# A nanobody against a Clostridiaceae acyl carrier protein

The nanobody covers a largely helical face of the acyl carrier protein from a Clostridiaceae bacterium, where leucines, isoleucines and a tyrosine form a hydrophobic patch bordered by acidic side chains. All structures and binding outcomes described here are computed, not measured.

Target sequence: MKMPNQAKESIAKIVSGALAAVTGQSEDQFNEHTDLIRDLDMDSLALYELVIELEEHYHLQITDEDIDRIKTMGDIISFIGRKLDPGAK

Starting nanobody: EVQLVESGGGLVQAGGSLGLSCSASGLNFRGYLTGWYRQAPGKQREFVARILSSSFIDYADTVKGRFTISRDNAKNTVYLQMNSLKPEDTAVYYCSSLDRRLEQYWGQGTLVTVSS

Predicted starting complex, target first:
């Protein structure tokens, strides 16, 4: 049984690695408030590549409605957390 | 089999407007990266506009403020509204979509001619 903080830390590590891989930027600069467009200069192609990476890792489907709710690294972490444990309200 | 089909090309005077459509079979545009490229005679194909979602749209600098990309998921159709057209916008316009393996699919193109 995963504790919420342990699951969040695990998700944060994976998301940070995926962002680094897609952007070529150092993970040292990332935190929950990192804005994907403003801070990382991600365009739609970079975001699409991120979506593919996360779908593969977590075996999820990410819709364009899900994508529209994402602005920061923290938003991604929260989204994945909800998909992996939908009963956690 | 994926097929992308463009329509709406034609002859238009400078300063005019034209709307392009791209319909797909074998692929749903919802959640996929889809866009428009163009190729003028004797030139390399160049990016025009790209849409992933309502909040994530990119434009080439040369068309910003004049062109608008949109998507109707129910009709499985992507559009390019072109306003304030210039002779240098004359090109064959191609619809293109990336699948989840980053393999790119192309339509056959639709010709847009902008006369002075």
């Amino acid at each position: 049984m995963k504790m919420p903080n342990q699951a969040k830390e695990s998700i944060a590590k994976i998301v940070s690695g995926a962002l680094a891989a897609v952007t070529g930027q150092s993970e040292d600069q990332f935190n929950e408030h990192t804005d994907l467009i403003r801070d990382l200069d991600m365009d739609s192609l970079a975001l699409y590549e991120l979506v593919i990476e996360l779908e593969e890792h977590y075996h999820l489907q990410i819709t364009d409605e899900d994508i529209d709710r994402i602005k920061t690294m923290g938003d991604i972490i929260s989204f994945i957390g909800r998909k992996l444990d939908p009963g956690a309200k | 089999e994926v097929q992308l089909v463009e329509s709406g090309g034609g002859l238009v005077q400078a300063g005019g407007s034209l709307g392009l459509s791209c319909s797909a079979s074998g692929l749903n545009f919802r959640g996929y990266l889809t866009g428009w490229y163009r190729q003028a005679p004797g030139k390399q194909r160049e990016f025009v506009a790209r849409i992933l979602s309502s909040s994530f749209i990119d434009y080439a600098d040369t068309v910003k403020g004049r062109f608008t990309i949109s998507r109707d998921n129910a009709k499985n159709t992507v559009y390019l509204q072109m306003n304030s057209l210039k002779p240098e916008d004359t090109a064959v316009y191609y619809c293109s979509s990336l699948d989840r393996r980053l393999e790119q699919y192309w339509g056959q193109g639709t010709l847009v001619t902008v006369s002075s």

Numbering runs sequentially along each chain, without an antibody scheme. At the start, binder Leu33, Leu52 and Phe56 cover the patch, CDR3 lies against target Tyr48 and Ile52, and binder arginines pair with the acidic border. Each design makes substitutions in the template, the best nanobody so far, and is compared with it.

## The CDR2 tip and CDR3

Ser53→Gly ranks higher and becomes the template. The serine packs against target Asp64 and Ile67 and hydrogen-bonds to Asp68, whereas glycine only grazes the aspartates. Although a few neighbouring contacts also go, binder Ser54 gains a side-chain hydrogen bond to target Asp68, suggesting that glycine lets the loop settle more favourably.

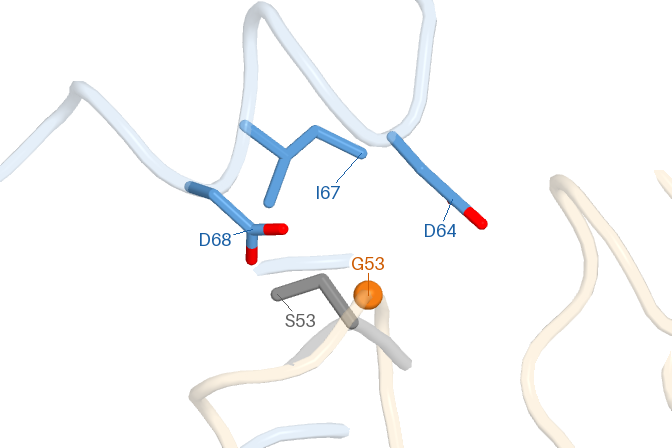
Ser53→Gly beside target Asp64, Ile67 and Asp68, with the old side chain in gray, the new in orange and target residues in blue. In every panel, a dashed line is a polar contact in that particular model; the text counts only contacts that most of the models share.

With Ser54→Gln/Leu98→Asp, the modelled interface deteriorates sharply. Gln54 keeps only the backbone hydrogen bond to target Asp68. Asp98 still lies against target Tyr48, but the backbone bonds from binder positions 98 and 99 to that tyrosine disappear, as does Leu102's packing. A carboxylate probably suits this hydrophobic spot poorly, though either substitution could be responsible.

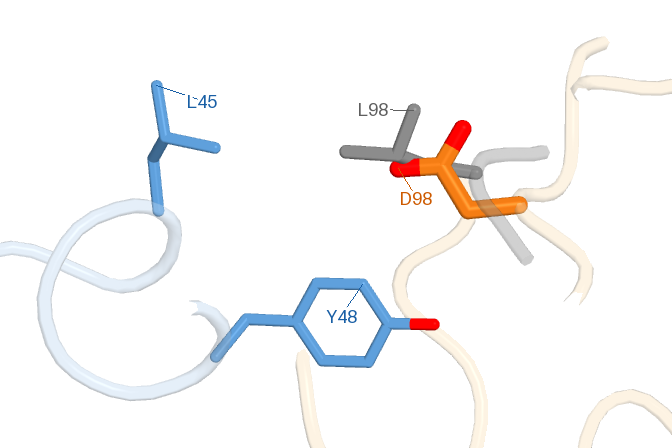
Leu98→Asp with target Leu45 and Tyr48.

Ser54→Tyr/Leu102→Ile ranks lower. Tyr54 also gives up the side-chain bond to target Asp68, while Ile102 keeps target Ile52 but leaves Tyr48. Binder Arg71 loses its salt bridge to target Asp64, although Asn73 regains a hydrogen bond there.

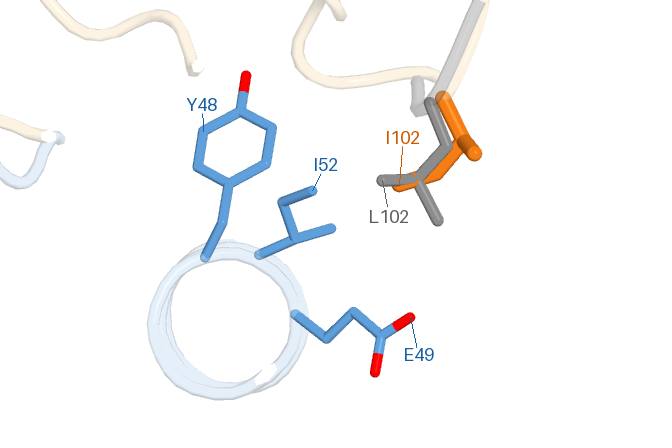
Leu102→Ile with target Tyr48, Glu49 and Ile52.

Arg100→Tyr is predicted to weaken binding greatly. The arginine packs along target Tyr48 and Ile52, forms a salt bridge with Glu55 and hydrogen-bonds to the Ile62 backbone. Tyrosine replaces all this with a backbone bond to Tyr48. The site appears to need both arginine's flexible stem and its charged tip.

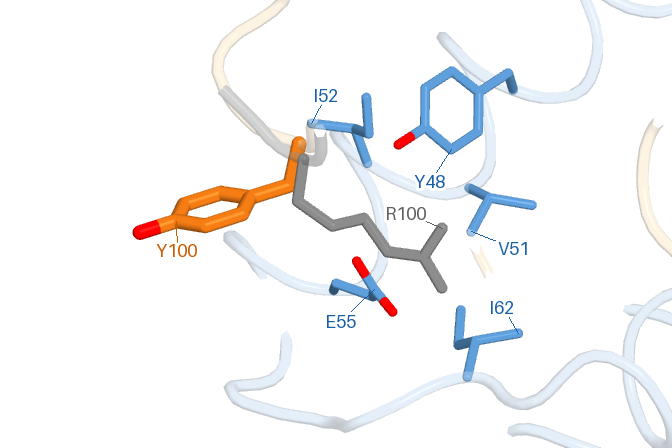
Arg100→Tyr among target Tyr48, Val51, Ile52, Glu55 and Ile62.

## The central patch and its neighbours

Leu33→Phe/Leu52→Lys ranks far lower, and the complex cannot be modelled with confidence. In the template, Leu33 rests on target Ser44, Leu45 and Tyr48, and Leu52 on Leu47, Tyr48 and Ile67. A larger ring may crowd the first site, and burying a charge at the second is probably costly.

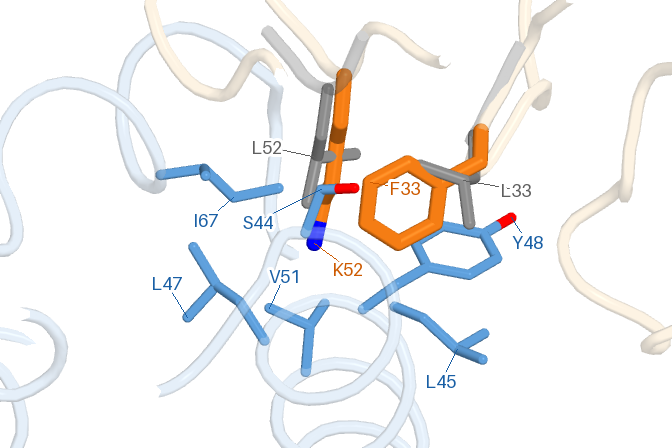
Leu33→Phe/Leu52→Lys overlaid on the template's pose, with target Ser44, Leu45, Leu47, Tyr48 and Ile67.

Tyr32→Val leaves the ranking essentially unchanged, and the template stays. Both residues merely brush target Tyr48, so the aromatic ring seems to contribute little.

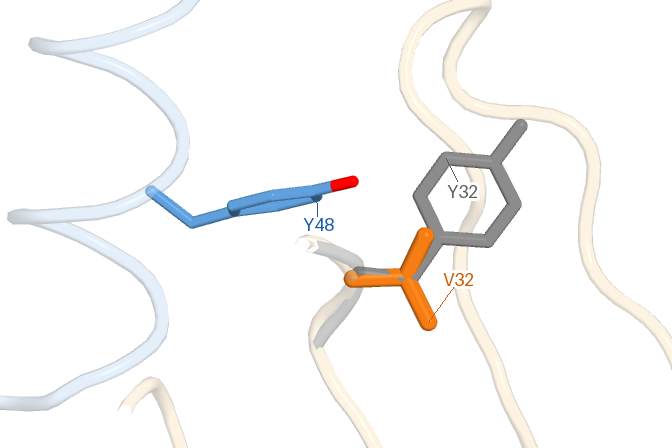
Tyr32→Val near target Tyr48.

Gly31→Val/Leu33→Thr/Arg50→Ser/Asp58→Thr is predicted to weaken binding severely and yields no reliable binding mode. It disturbs Gly31's backbone bond to target Asp64, Leu33's central packing, and the hold of Arg50 and Asp58 on target Asp43 and Ser44. The individual effects cannot be separated.

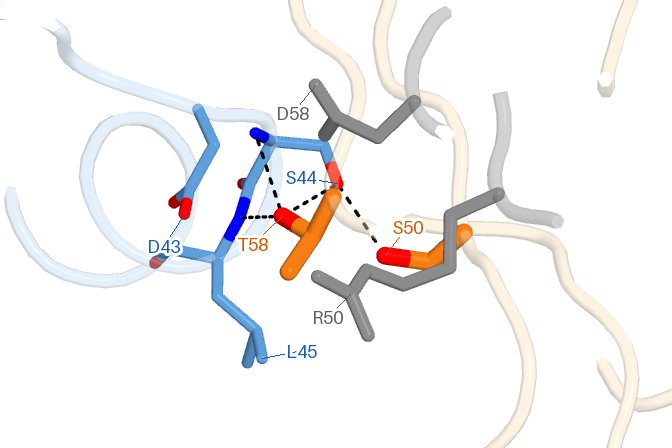
Arg50→Ser and Asp58→Thr with target Asp43, Ser44 and Leu45.

The modelled interface deteriorates markedly with Arg30→Gly/Asp58→Ile. Glycine forfeits the salt bridge to target Glu65. Ile58 removes a negative charge next to target Asp43 and still packs there, but cannot reproduce the aspartate's hydrogen bonds to Ser44. These polar losses plausibly outweigh any relief from repulsion.

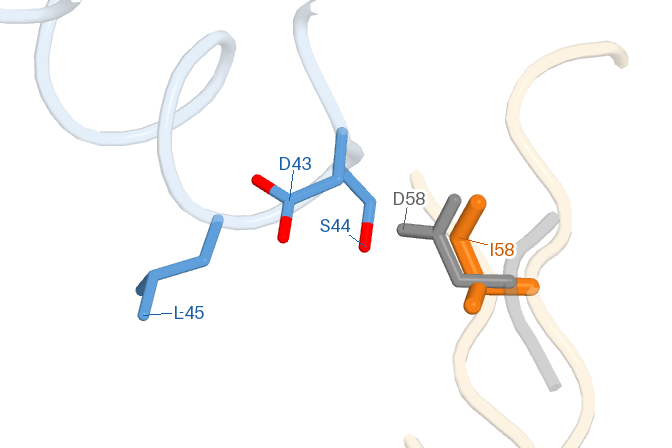
Asp58→Ile against target Asp43, Ser44 and Leu45.

Gly53→Ile/Asp58→Thr ranks much lower, with the nanobody's placement left uncertain. Isoleucine puts a branched side chain close to target Asp64 and Asp68, where removing even serine helps. Crowding is a reasonable guess, but Thr58 also changes the group facing target Ser44 and may share the blame.

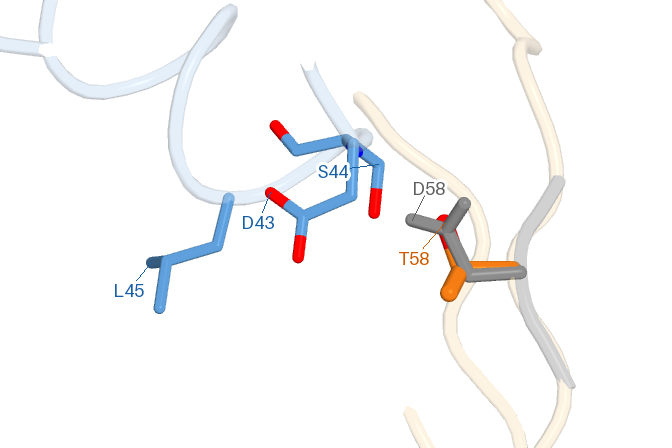
Asp58→Thr overlaid on the template's pose, with target Asp43, Ser44 and Leu45.

## The edges of the interface

Gly31→Tyr is predicted to weaken binding. The glycine's backbone hydrogen bond to target Asp64 is lost, and tyrosine offers only a glancing contact with target Tyr48 in return.

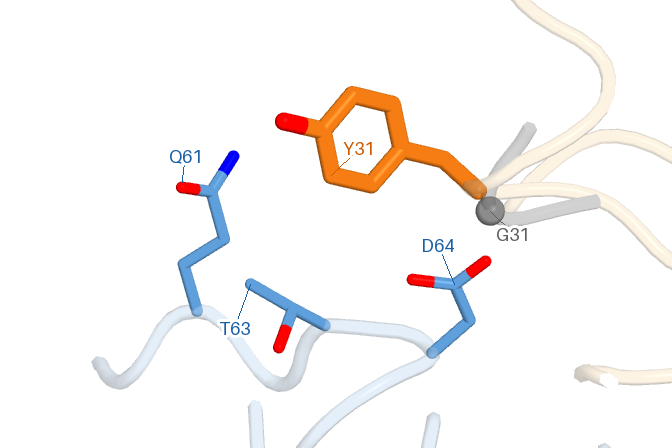
Gly31→Tyr near target Gln61, Thr63 and Asp64.

Arg30→Ser/Ser55→Gly/Phe56→Arg/Asp58→Ser ranks far lower, and the nanobody docks differently. Positions 30 and 55 let go of target Glu65 and Asp68, and Ser58 only skims target Glu56. Arg56 forms a salt bridge with target Glu53, abandoning the Ile37, Leu47 and Ile67 pocket that phenylalanine occupies. Removing several anchors together probably explains the move.

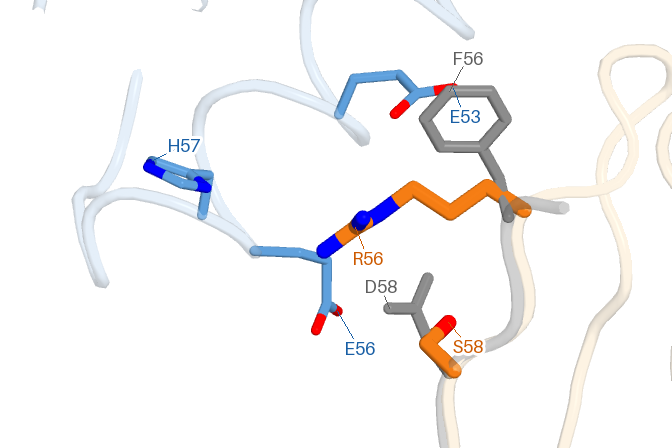
Phe56→Arg and Asp58→Ser with target Glu53, Glu56 and His57, the template overlaid on the new pose.

With Leu102→Ser, the modelled interface deteriorates. Leucine packs against target Tyr48 and Ile52, while the short serine scarcely reaches Ile52. Small gains at binder Arg50 and Arg100 apparently do not make up for it.

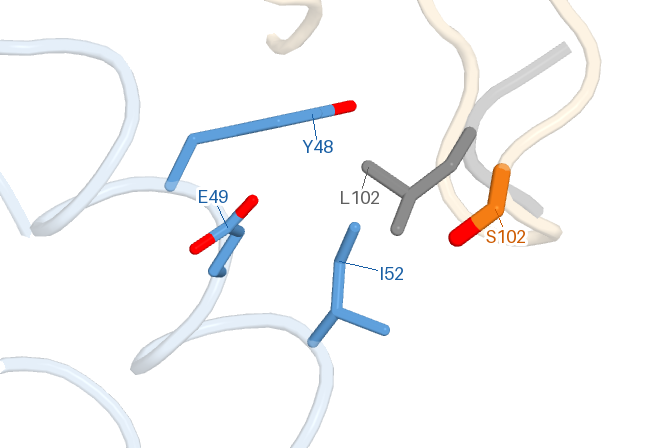
Leu102→Ser with target Tyr48, Glu49 and Ile52.

Gly31→Lys ranks lower. Despite its positive charge, lysine makes no salt bridge with target Asp64; it loses the backbone bond and just grazes target Tyr48. Tyrosine does the same, which suggests that the bond depends on a close approach or backbone shape that glycine allows.

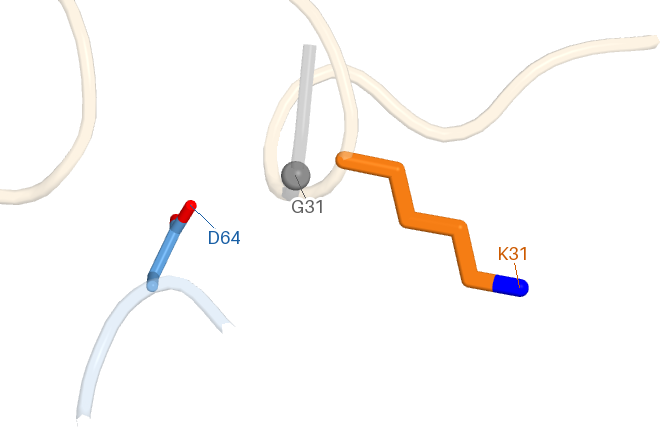
Gly31→Lys near target Asp64.

Arg50→Tyr/Arg100→Tyr is predicted to weaken binding drastically, and no dependable complex emerges. The template's salt bridges to target Asp43 and Glu55 both become impossible. Since Tyr100 is very damaging alone, this design says little about position 50.

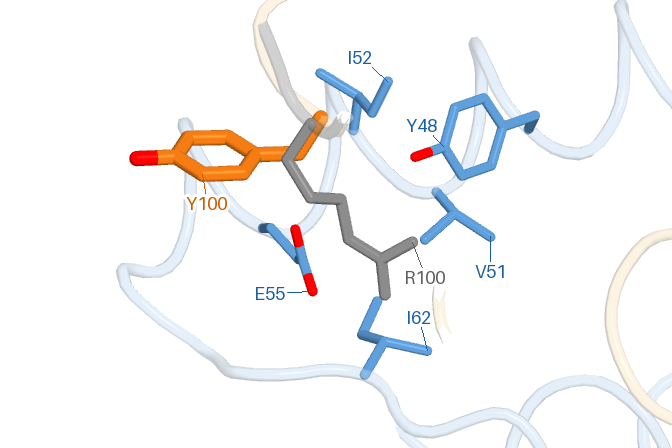
Arg100→Tyr overlaid on the template's pose, with target Tyr48, Val51, Ile52, Glu55 and Ile62.

## The Ile37 pocket and the Asp43 loop

Tyr32→His/Phe56→Trp ranks higher and becomes the template. His32, like the tyrosine, hardly meets target Tyr48. Trp56 keeps phenylalanine's contacts with target Ile37 and Leu47, extends to Leu36, Met42, Asp43 and Ser44, and hydrogen-bonds to the Ile67 backbone. The larger indole with its NH donor is the likelier source of the gain, although it is not tested alone.

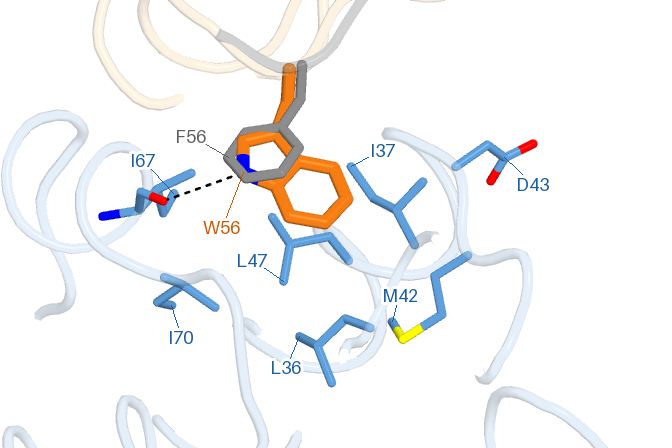
Phe56→Trp among target Leu36, Ile37, Met42, Asp43, Leu47 and Ile67.

With Ser54→Thr/Ile57→Pro/Asp58→Ser/Leu102→Gln, the modelled interface improves, and all four substitutions are kept. Thr54 preserves the backbone and side-chain bonds to target Asp68. Ser58 still hydrogen-bonds to target Ser44 without placing a negative charge beside Asp43. Pro57 lightly touches Ser44 and may stiffen the binder, while Gln102 retains packing on target Ile52 but not Tyr48. Binder Arg50 trades its salt bridge for packing on target Leu45, Leu98 loses its backbone bond to target Tyr48, and Asn73 regains target Asp64. Reduced repulsion is a plausible benefit, but no single substitution can take the credit.

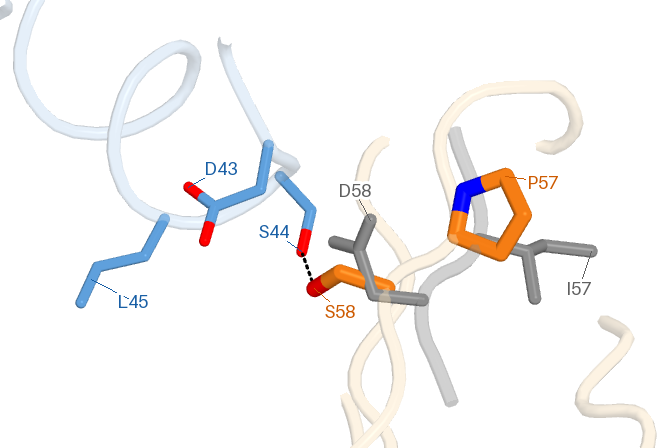
Ile57→Pro and Asp58→Ser with target Asp43, Ser44 and Leu45.

## The complex as a whole

The best design carries Tyr32→His/Ser53→Gly/Ser54→Thr/Phe56→Trp/Ile57→Pro/Asp58→Ser/Leu102→Gln. It ranks far higher than the starting nanobody, and its interface is modelled with confidence.

Final sequence: EVQLVESGGGLVQAGGSLGLSCSASGLNFRGHLTGWYRQAPGKQREFVARILGTSWPSYADTVKGRFTISRDNAKNTVYLQMNSLKPEDTAVYYCSSLDRRQEQYWGQGTLVTVSS

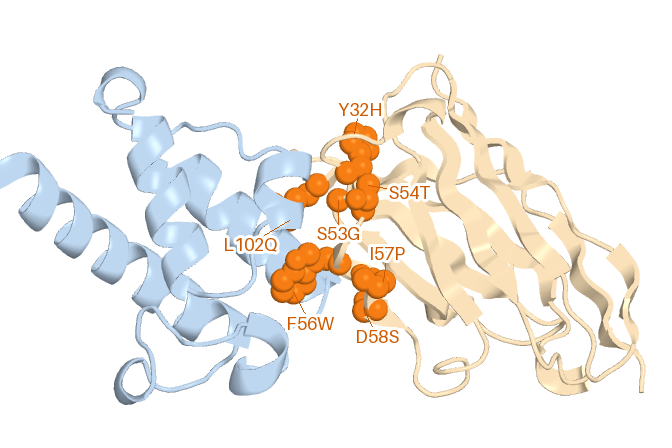
The final complex, with the target in pale blue, the binder in pale orange and side chains that differ from the start as orange spheres.

## What this target wants

The predictions favor a hydrophobic centre: binder Leu33, Leu52 and Leu98 around target Tyr48, and tryptophan at 56 in the pocket lined by target Leu36, Ile37, Met42, Leu47 and Ile67. Position 102 seems to need enough length to pack on target Ile52, while position 32 tolerates some variety.

At the acidic border, they favor binder Arg100 against target Glu55, and the best design also keeps Arg30 against Glu65 and Arg71 against Asp64. Glycine is preferred at binder positions 31 and 53. Small hydroxyl side chains suit 54 and 55, facing target Asp68, and 58, facing target Ser44, though the evidence at 58 supports serine and not threonine.

The predictions argue against large side chains at 31, tyrosine at 100 and serine at 102. Charges at 52, 56 or 98 and bulky residues at 53 or 54 also look unfavourable, with the caveat that each appears only alongside other substitutions.